# Editing a minibinder against 5-formyltetrahydrofolate cyclo-ligase

The target is 5-formyltetrahydrofolate cyclo-ligase from Bacillaceae.

Target sequence: MNKKKMRETIKQQLTAMERPVYEQKSFDIAAKLYALAEWKQAKIIALTVSADFEVDTWQLIRFAWLNGKIVCVPKCSPDTKSMQFYQLERFSDLEKVYAGLYEPNPEKTTPIHSNELDLLVVPGLLFERKGFRIGFGGGYYDRFLSSYKGQTISLAFSIQLLEKLPVEKYDMPVQKIVTDKEIIIC

Starting binder: KKVRFTLAAVFRKGDYDADDPEDPLNRPEQYKKLLEFMKKLNSRGDDDDDDEEDEEAFDDKIESLRSQ

Backbone model:
């Protein structure tokens, strides 16, 4: 199966989701996540700031702060394809990035080393039950996961779950996937 | 205030797939031109920036680089 075509297909399906359905499914996913020990016990959580078609992580940031957790979000280097996580304490410390995305402003935020993270919420476009993912094609999280030793959970709408993915030999699976219908232990 | 341009955002928008060996932006000369243009846009001052013009110019540049 061609990954490019698979990405195009799933993005069309995600974009077609009506706003009330998107909101309800994102809420249901978050509620399942909040019930997990990985979330409850985590003091320092890393996640992406979600794009419009992704499972809503803005709600997770708000809930984490209200519960006294430290939230970290990534800024990517264009030259090295590396990610640096920064503690985000307020939404106004985000800066706008091309295509409607957001990253932390490094002048207003504090870098956090990857070994301090308790829980990493790993993004993706497509998932399989064994925890493998198809990402956006930059390899950022597979590269990060090669040395990250903490806990990993992906959030996905159930339509992002496929029976089988074209998995490369060195791809790194996540430990759990939370969908609007179930929690998958990978 | 000022919009930043990053490879991560290009990947998430879907205009570049580094895993596809046939992607035009994987060609070294095209990749270098993309990075140079990103640096140009990122280096502009905050005072007179028009974010919509910059994003439109970036979209046009990607389309141009991909069609070569």
């Amino acid at each position: 199966m061609n990954k490019k075509k698979m990405r195009e297909t799933i993005k069309q399906q995600l974009t077609a989701m009506e706003r009330p359905v998107y909101e309800q499914k994102s809420f249901d996913i978050a509620a399942k996540l909040y019930a997990l020990a990985e979330w409850k016990q985590a003091k320092i959580i890393a996640l992406t700031v979600s794009a419009d078609f992704e499972v809503d992580t803005w709600q997770l940031i708000r809930f984490a702060w209200l519960n006294g957790k430290i939230v970290c979000v990534p800024k990517c280097s264009p030259d090295t394809k590396s990610m640096q996580f920064y503690q985000l304490e307020r939404f106004s410390d985000l800066e706008k990035v091309y295509a409607g995305l957001y990253e932390p402003n490094p002048e207003k935020t504090t870098p956090i080393h990857s070994n301090e993270l308790d829980l990493l919420v790993v993004p993706g476009l497509l998932f399989e039950r064994k925890g493998f993912r198809i990402g956006f094609g930059g390899g950022y999280y597979d590269r990060f996961l090669s040395s990250y030793k903490g806990q990993t959970i992906s959030l996905a709408f159930s339509i992002q779950l496929l029976e089988k993915l074209p998995v490369e030999k060195y791809d790194m699976p996540v430990q759990k996937i939370v969908t609007d219908k179930e929690i998958i232990i990978c | 205030k000022k919009v930043r341009f990053t490879l991560a955002a290009v990947f998430r928008k879907g205009d570049y797939d580094a895993d596809d060996p046939e992607d035009p932006l994987n060609r070294p000369e095209q990749y270098k031109k993309l990075l140079e243009f990103m640096k140009k846009l990122n280096s502009r001052g905050d005072d007179d920036d028009d974010d919509e013009e910059d994003e439109e110019a970036f979209d046009d540049k990607i389309e141009s680089l991909r069609s070569q």

Nothing here was measured in a lab: the structures and the effect of every edit are computed predictions.

## 1. F5M/F11Y

The binder's loop residue Phe5 rests on target Tyr98, while Phe11, in its first helix, lies against target Phe136, Gly137, Gly138 and Tyr140. The variant ranks far lower than the parent sequence, here the starting binder. Both new residues keep these partners, but binder Val3 loses Tyr98. The added hydroxyl or the more flexible methionine may fit less well.

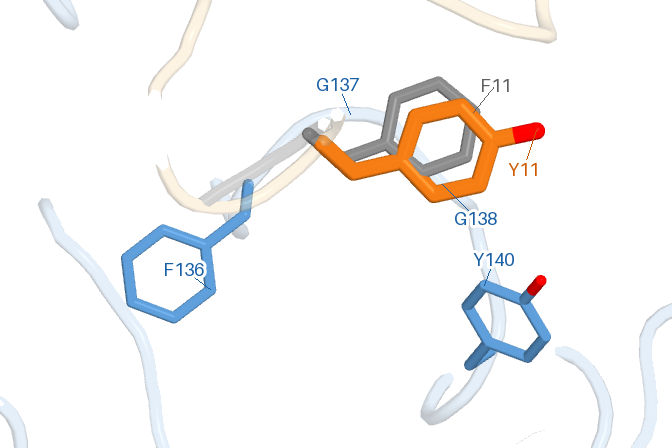
F11Y near target Phe136, Gly137, Gly138 and Tyr140, with the old side chain gray, the new one orange and the target blue. Each close-up shows one of several predicted models, with close polar atoms joined by dashes; some don't hold up in repeat predictions, and the text doesn't count them.

## 2. L7M/V10N

In the same binder helix, Leu7 contacts target Lys81 and Val10 contacts target Tyr98. Computed binding goes down sharply, and the binder cannot be placed reliably. Polar asparagine may be a poor substitute for valine against an aromatic ring.

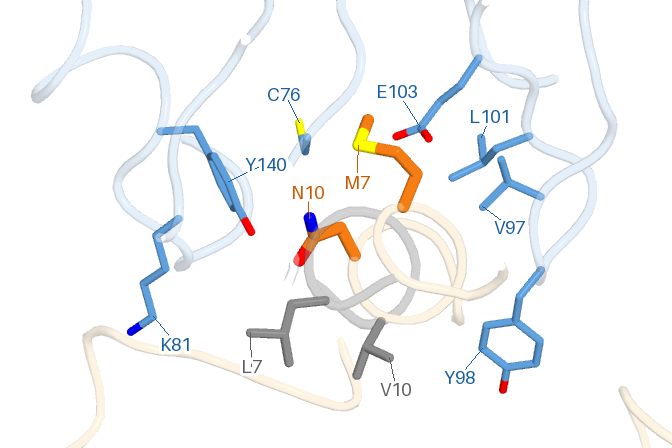
L7M/V10N laid onto the parent's pose, near target Lys81, Val97 and Tyr98.

## 3. A9N/F58L

Ala9 and Phe58 reach target Tyr98 from the binder's first and third helices. The calculation strongly disfavors the pair and gives no dependable arrangement. Enlarging one neighbor of the ring while shrinking another could spoil its fit.

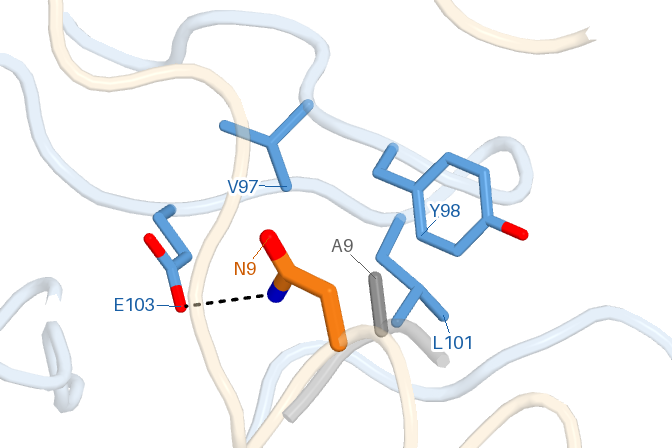
A9N beside target Val97, Tyr98, Leu101 and Glu103.

## 4. R12K/D20E

Binder Arg12 forms a salt bridge with target Glu54, sits against Leu101 and Phe136, and hydrogen-bonds through its backbone to target Lys11. Binder Asp20, in a loop, only grazes target Lys4. This variant ranks much lower, with an uncertain placement. Both edits preserve charge, so the cause is unclear.

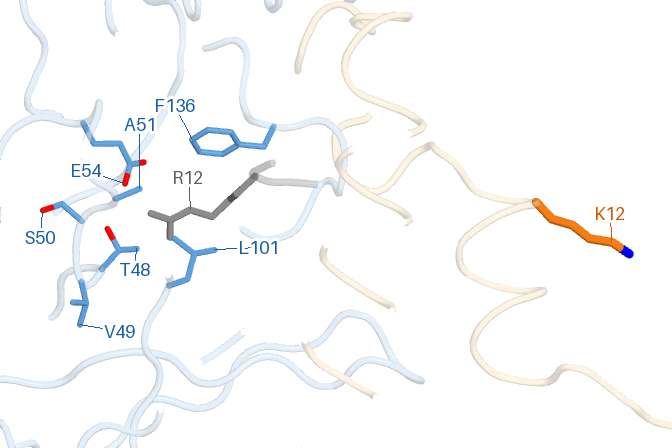
R12K laid onto the parent's pose, near target Glu54, Leu101 and Phe136.

## 5. R4Y/F11Y

The binder's loop residue Arg4 touches target Glu95 and pairs its backbone with target Lys96 and Tyr98; Phe11 covers target residues 136–138 and Tyr140. Computed binding goes down. Tyr4 keeps the pairing, but Tyr11 trades Phe136 and Tyr140 for Lys81. Binder Asp19 loses its salt bridge to target Arg7, and binder Lys13 its backbone bond to target Lys11, suggesting a slightly shifted fit.

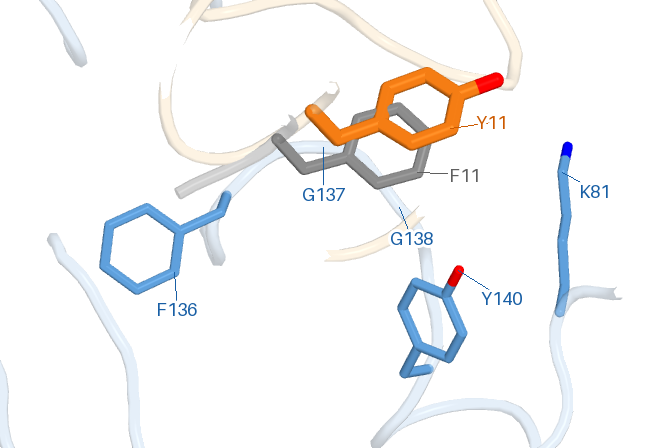
F11Y among target Lys81, Phe136, Gly137, Gly138 and Tyr140.

## 6. L7I/D17N

Binder Leu7 leans on target Lys81, and the loop residue Asp17 makes a salt bridge with target Arg7. The result ranks far lower and has no trustworthy pose. Asparagine removes the bridge's negative charge, while isoleucine's branching near the backbone may strain the helix.

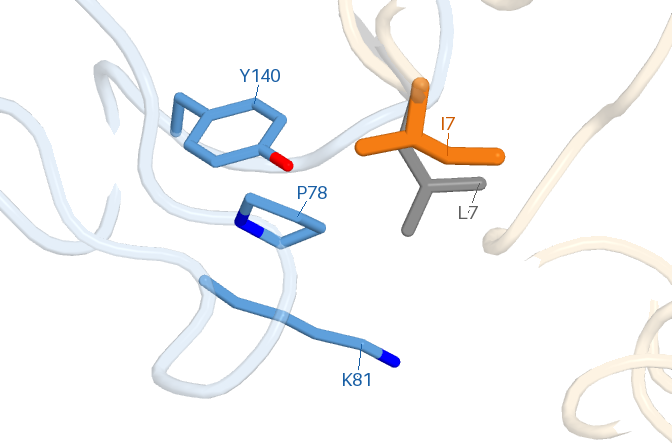
L7I near target Pro78, Lys81 and Tyr140.

## 7. A9I/R12P

Binder Ala9 meets target Tyr98, and Arg12 reaches target Glu54, Leu101, Phe136 and Lys11. These edits are heavily disfavored by the calculation, which leaves the binder's position unresolved. Proline cannot make the salt bridge and tends to break helices; isoleucine may also crowd Tyr98.

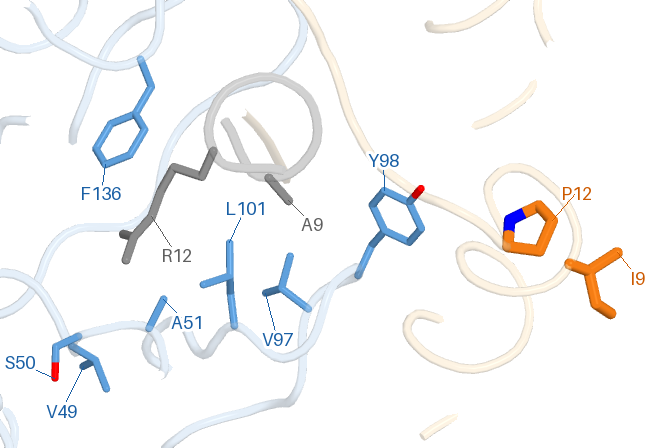
A9I/R12P laid onto the parent's pose, near target Tyr98, Leu101 and Phe136.

## 8. L7Y/A18V

Binder Leu7 touches target Lys81, while the loop residue Ala18 shares a backbone hydrogen bond with target Gly137. Computed binding drops steeply, and no reliable complex emerges. The extra bulk at either position could keep the chains from approaching closely.

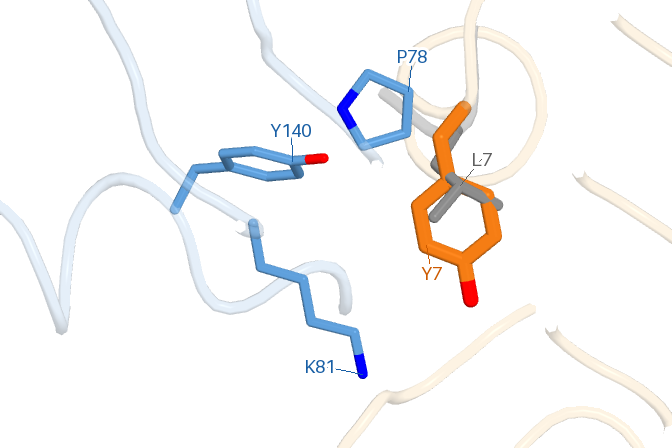
L7Y beside target Pro78, Lys81 and Tyr140.

## 9. V10Y/D59T

Binder Val10 and the third-helix residue Asp59 both contact target Tyr98, with Asp59 also hydrogen-bonding to it. The pair ranks far below the parent sequence, and its geometry is uncertain. A second large ring might crowd the site, and threonine may not reproduce the aspartate's bond.

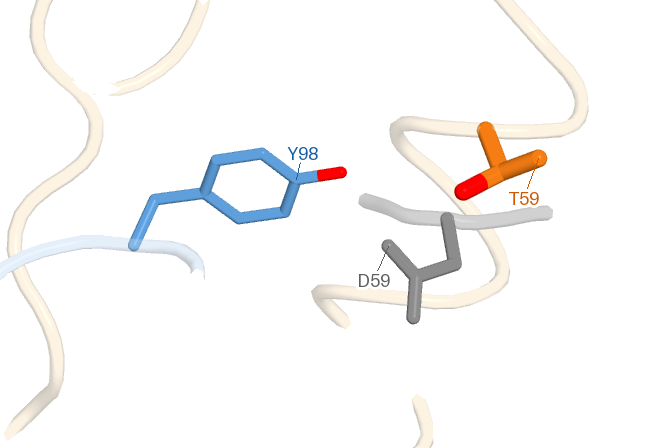
D59T next to target Tyr98.

## 10. A8P/R12Q

Binder Ala8 nestles against target Cys76 and Tyr140, and Arg12 pairs with target Glu54. The calculation strongly disfavors this variant and cannot settle its placement. Proline may distort the first helix, while neutral glutamine gives up the salt bridge.

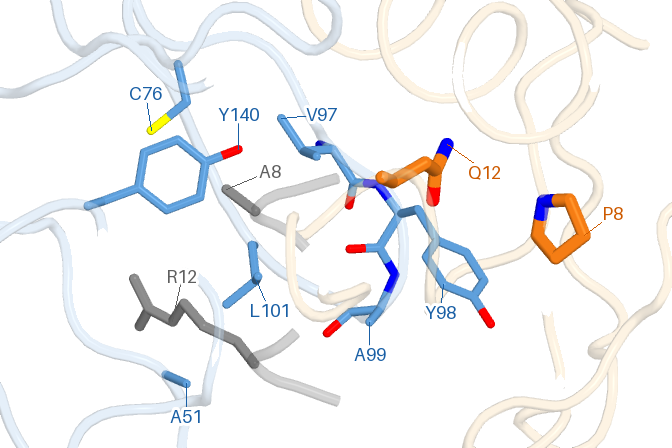
A8P/R12Q laid onto the parent's pose, near target Cys76, Leu101 and Tyr140.

## 11. A18T/L35H

Binder Ala18 bonds to the backbone of target Gly137, and Leu35, in the second helix, just brushes target Pro78 and Asp79. Computed binding goes far down, with no credible pose. Threonine, branched like valine, may suit this loop poorly, though histidine could also disturb the binder's own packing.

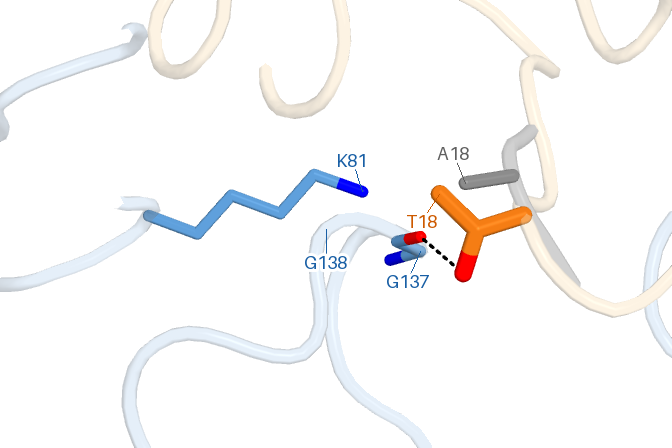
A18T near target Lys81, Gly137 and Gly138.

## 12. K13F/I62L

Binder Lys13 lies along target Tyr98 and Ala99, hydrogen-bonding to Tyr98 and, through its backbone, to target Lys11. Ile62, in the binder's third helix, makes only glancing contact with Tyr98. The variant ranks much lower and is not placed with confidence. A rigid phenyl ring may not fit where a flexible, polar-tipped chain did.

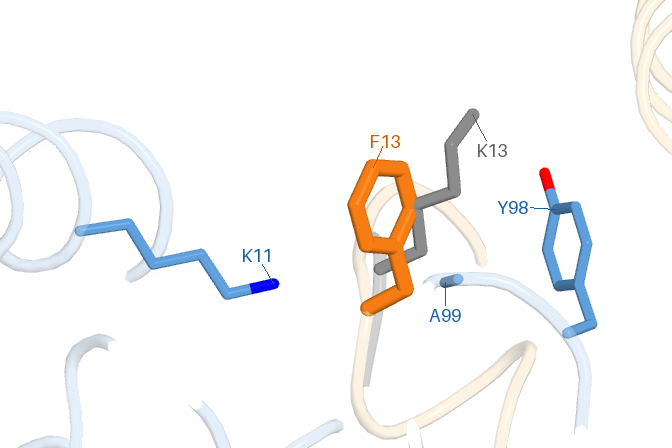
K13F near target Lys11, Tyr98 and Ala99.

## 13. R4A/L7K

Binder Arg4 runs along the target strand at Glu95, Lys96 and Tyr98, and Leu7 contacts target Lys81. The combination is strongly disfavored by the calculation, and the binder's location is doubtful. Alanine offers Glu95 little surface, while the new lysine could be repelled by Lys81.

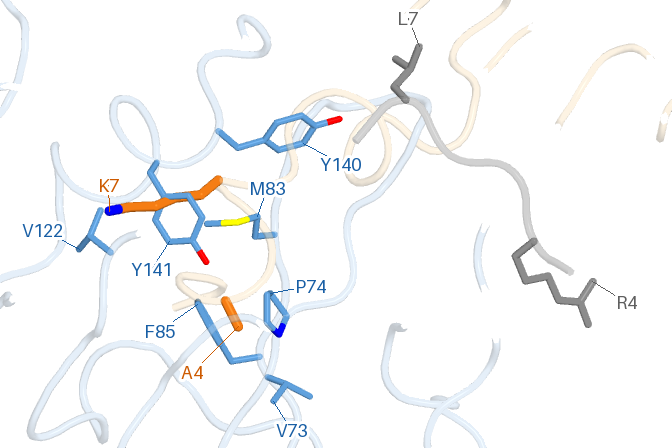
R4A/L7K laid onto the parent's pose, with target Pro74, Met83, Tyr140 and Tyr141.

## 14. R4M/L7V

Here too, binder Arg4 starts against the target strand and Leu7 against target Lys81. Computed binding goes down. Met4 retains the Glu95 contact and backbone pairing, but Val7 touches target Pro78 instead of Lys81, and binder Asp19 loses its bridge to target Arg7. The shorter valine may seat the helix differently.

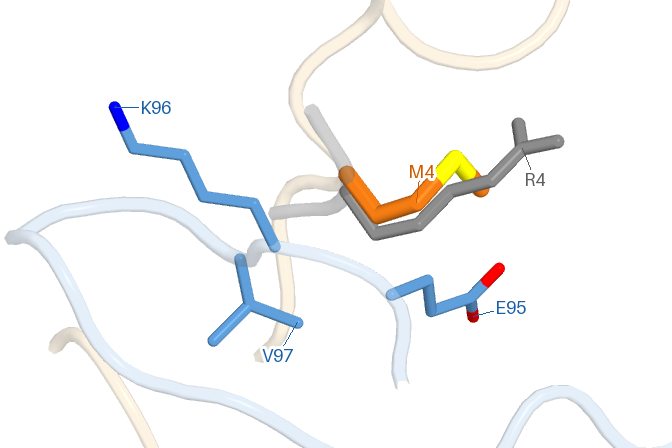
R4M along target Glu95, Lys96 and Val97.

## 15. R4I/D51E

Binder Arg4 contacts target Glu95 and pairs with Lys96 and Tyr98, whereas Asp51, in the third helix, has no consistent target partner. This variant ranks higher and becomes the parent sequence.

Ile4 keeps the pairing, and Glu51 forms a salt bridge with target Lys96. Binder Thr6 moves from target Val97 to Pro78, and Leu7 gains a backbone bond to Pro78 and contact with Asp79. However, binder Lys13 and Ala18 lose their backbone bonds to the target. Glutamate's longer reach and isoleucine's preference for extended backbones could both help, but their effects are not separated.

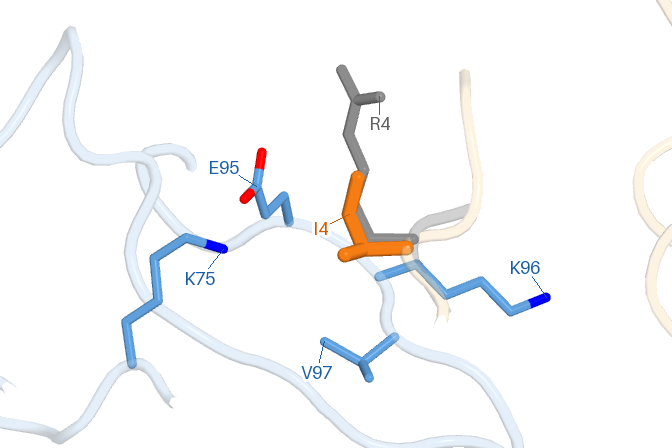
R4I beside target Lys75, Glu95, Lys96 and Val97.

## 16. F11I/R12K

Binder Phe11 now touches target Lys81, residues 136–138 and Tyr140, while Arg12 holds target Glu54, Leu101, Phe136 and Lys11. Computed binding goes up, and both edits join the parent sequence.

Ile11 contacts only target residues 136–138, and Lys12 keeps arginine's partners while adding target Phe53. Binder Lys13 and Ala18 recover their backbone bonds and Val10 regains target Tyr98, although Lys13 loses its hydrogen bond to that ring. Smaller side chains may let the helix settle closer. R12K also appeared in variant 4, so its effect may depend on the accompanying edits.

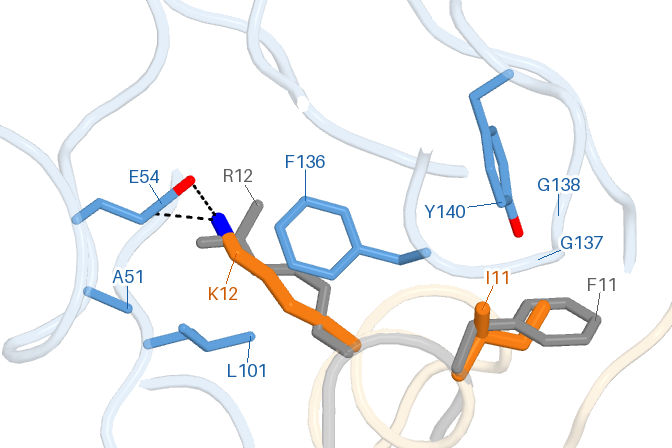
F11I/R12K near target Glu54, Leu101, Phe136, Gly137 and Gly138.

## 17. K12R/K13R

Binder Lys12 bridges to target Glu54 and touches Phe53, Leu101 and Phe136; Lys13 lies on Tyr98 and Ala99. Both make backbone bonds to target Lys11. The calculation disfavors this pair. Arg12 keeps the bridge but loses Phe53, and Arg13 exchanges its backbone bond for a hydrogen bond to Tyr98. Since the charges are unchanged, arginine's bulkier tip is a plausible cause.

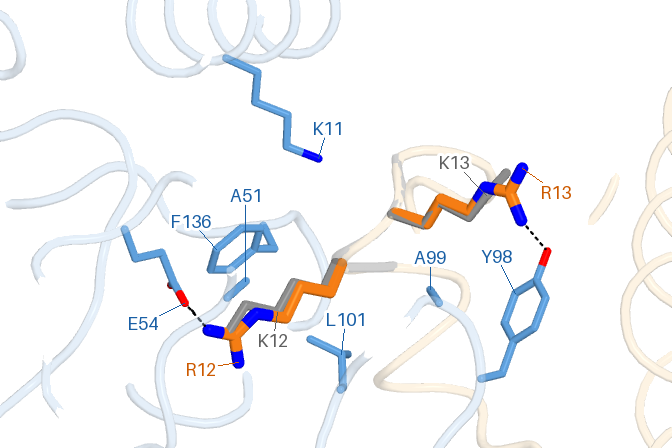
K12R/K13R near target Lys11, Glu54, Tyr98 and Phe136.

## 18. A18S/D59W

Binder Ala18 bonds to the backbone of target Gly137, and Asp59 touches and hydrogen-bonds to target Tyr98. The variant ranks far lower. Ser18 hydrogen-bonds to target Lys81 and Gly137, but Trp59 finds no lasting partner. Binder Asp15 now bonds to Tyr98, while Lys13 loses its backbone bond to target Lys11. Removing Asp59 may unsettle the surroundings of Tyr98, though serine could contribute.

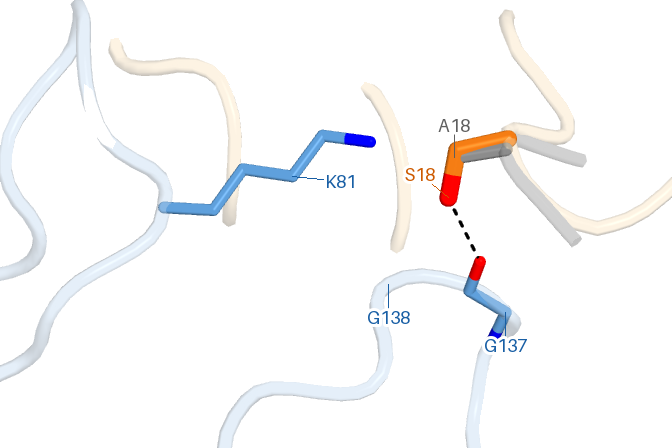
A18S near target Lys81, Gly137 and Gly138.

## The resulting design

The best design is variant 16, which carries R4I/F11I/R12K/D51E. It ranks far higher than the starting binder, and its interface is predicted with confidence.

Final binder: KKVIFTLAAVIKKGDYDADDPEDPLNRPEQYKKLLEFMKKLNSRGDDDDDEEEDEEAFDDKIESLRSQ

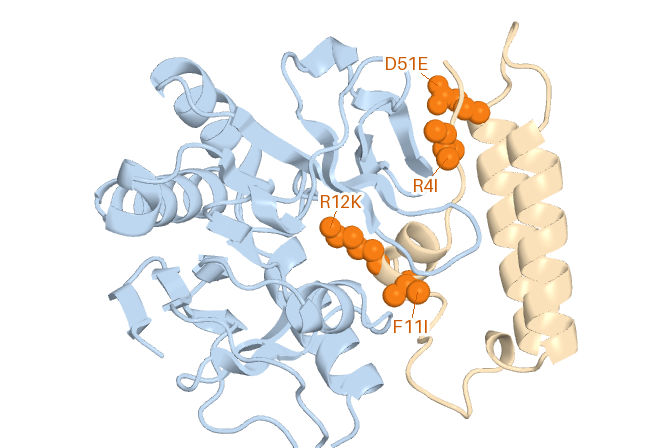
The final complex, with the target pale blue, the binder pale orange and side chains that differ from the start as orange spheres.

## What the predictions favor

Because edits came in pairs, preferences at single positions are inferences. Target Tyr98 is the hub, surrounded by binder Val3, Phe5, Ala9, Val10, Lys13, Glu55, Phe58 and Asp59. The predictions favor keeping this mostly nonpolar cradle and Asp59's hydrogen bond.

Binder position 4 pairs with the target strand through its backbone, and isoleucine suits it. Position 11 does well with isoleucine against target residues 136–138, and position 12 with a positive charge for target Glu54, lysine in the best design. Acidic binder residues answer the target's basic ones, Asp17 meeting Arg7 and Glu51 meeting Lys96.

The predictions also favor keeping Leu7 beside the target's Pro78 loop and small alanines at binder positions 8, 9 and 18. They argue against proline in the first helix, tyrosine at position 11, neutralizing position 12 or 17, and added bulk around target Tyr98.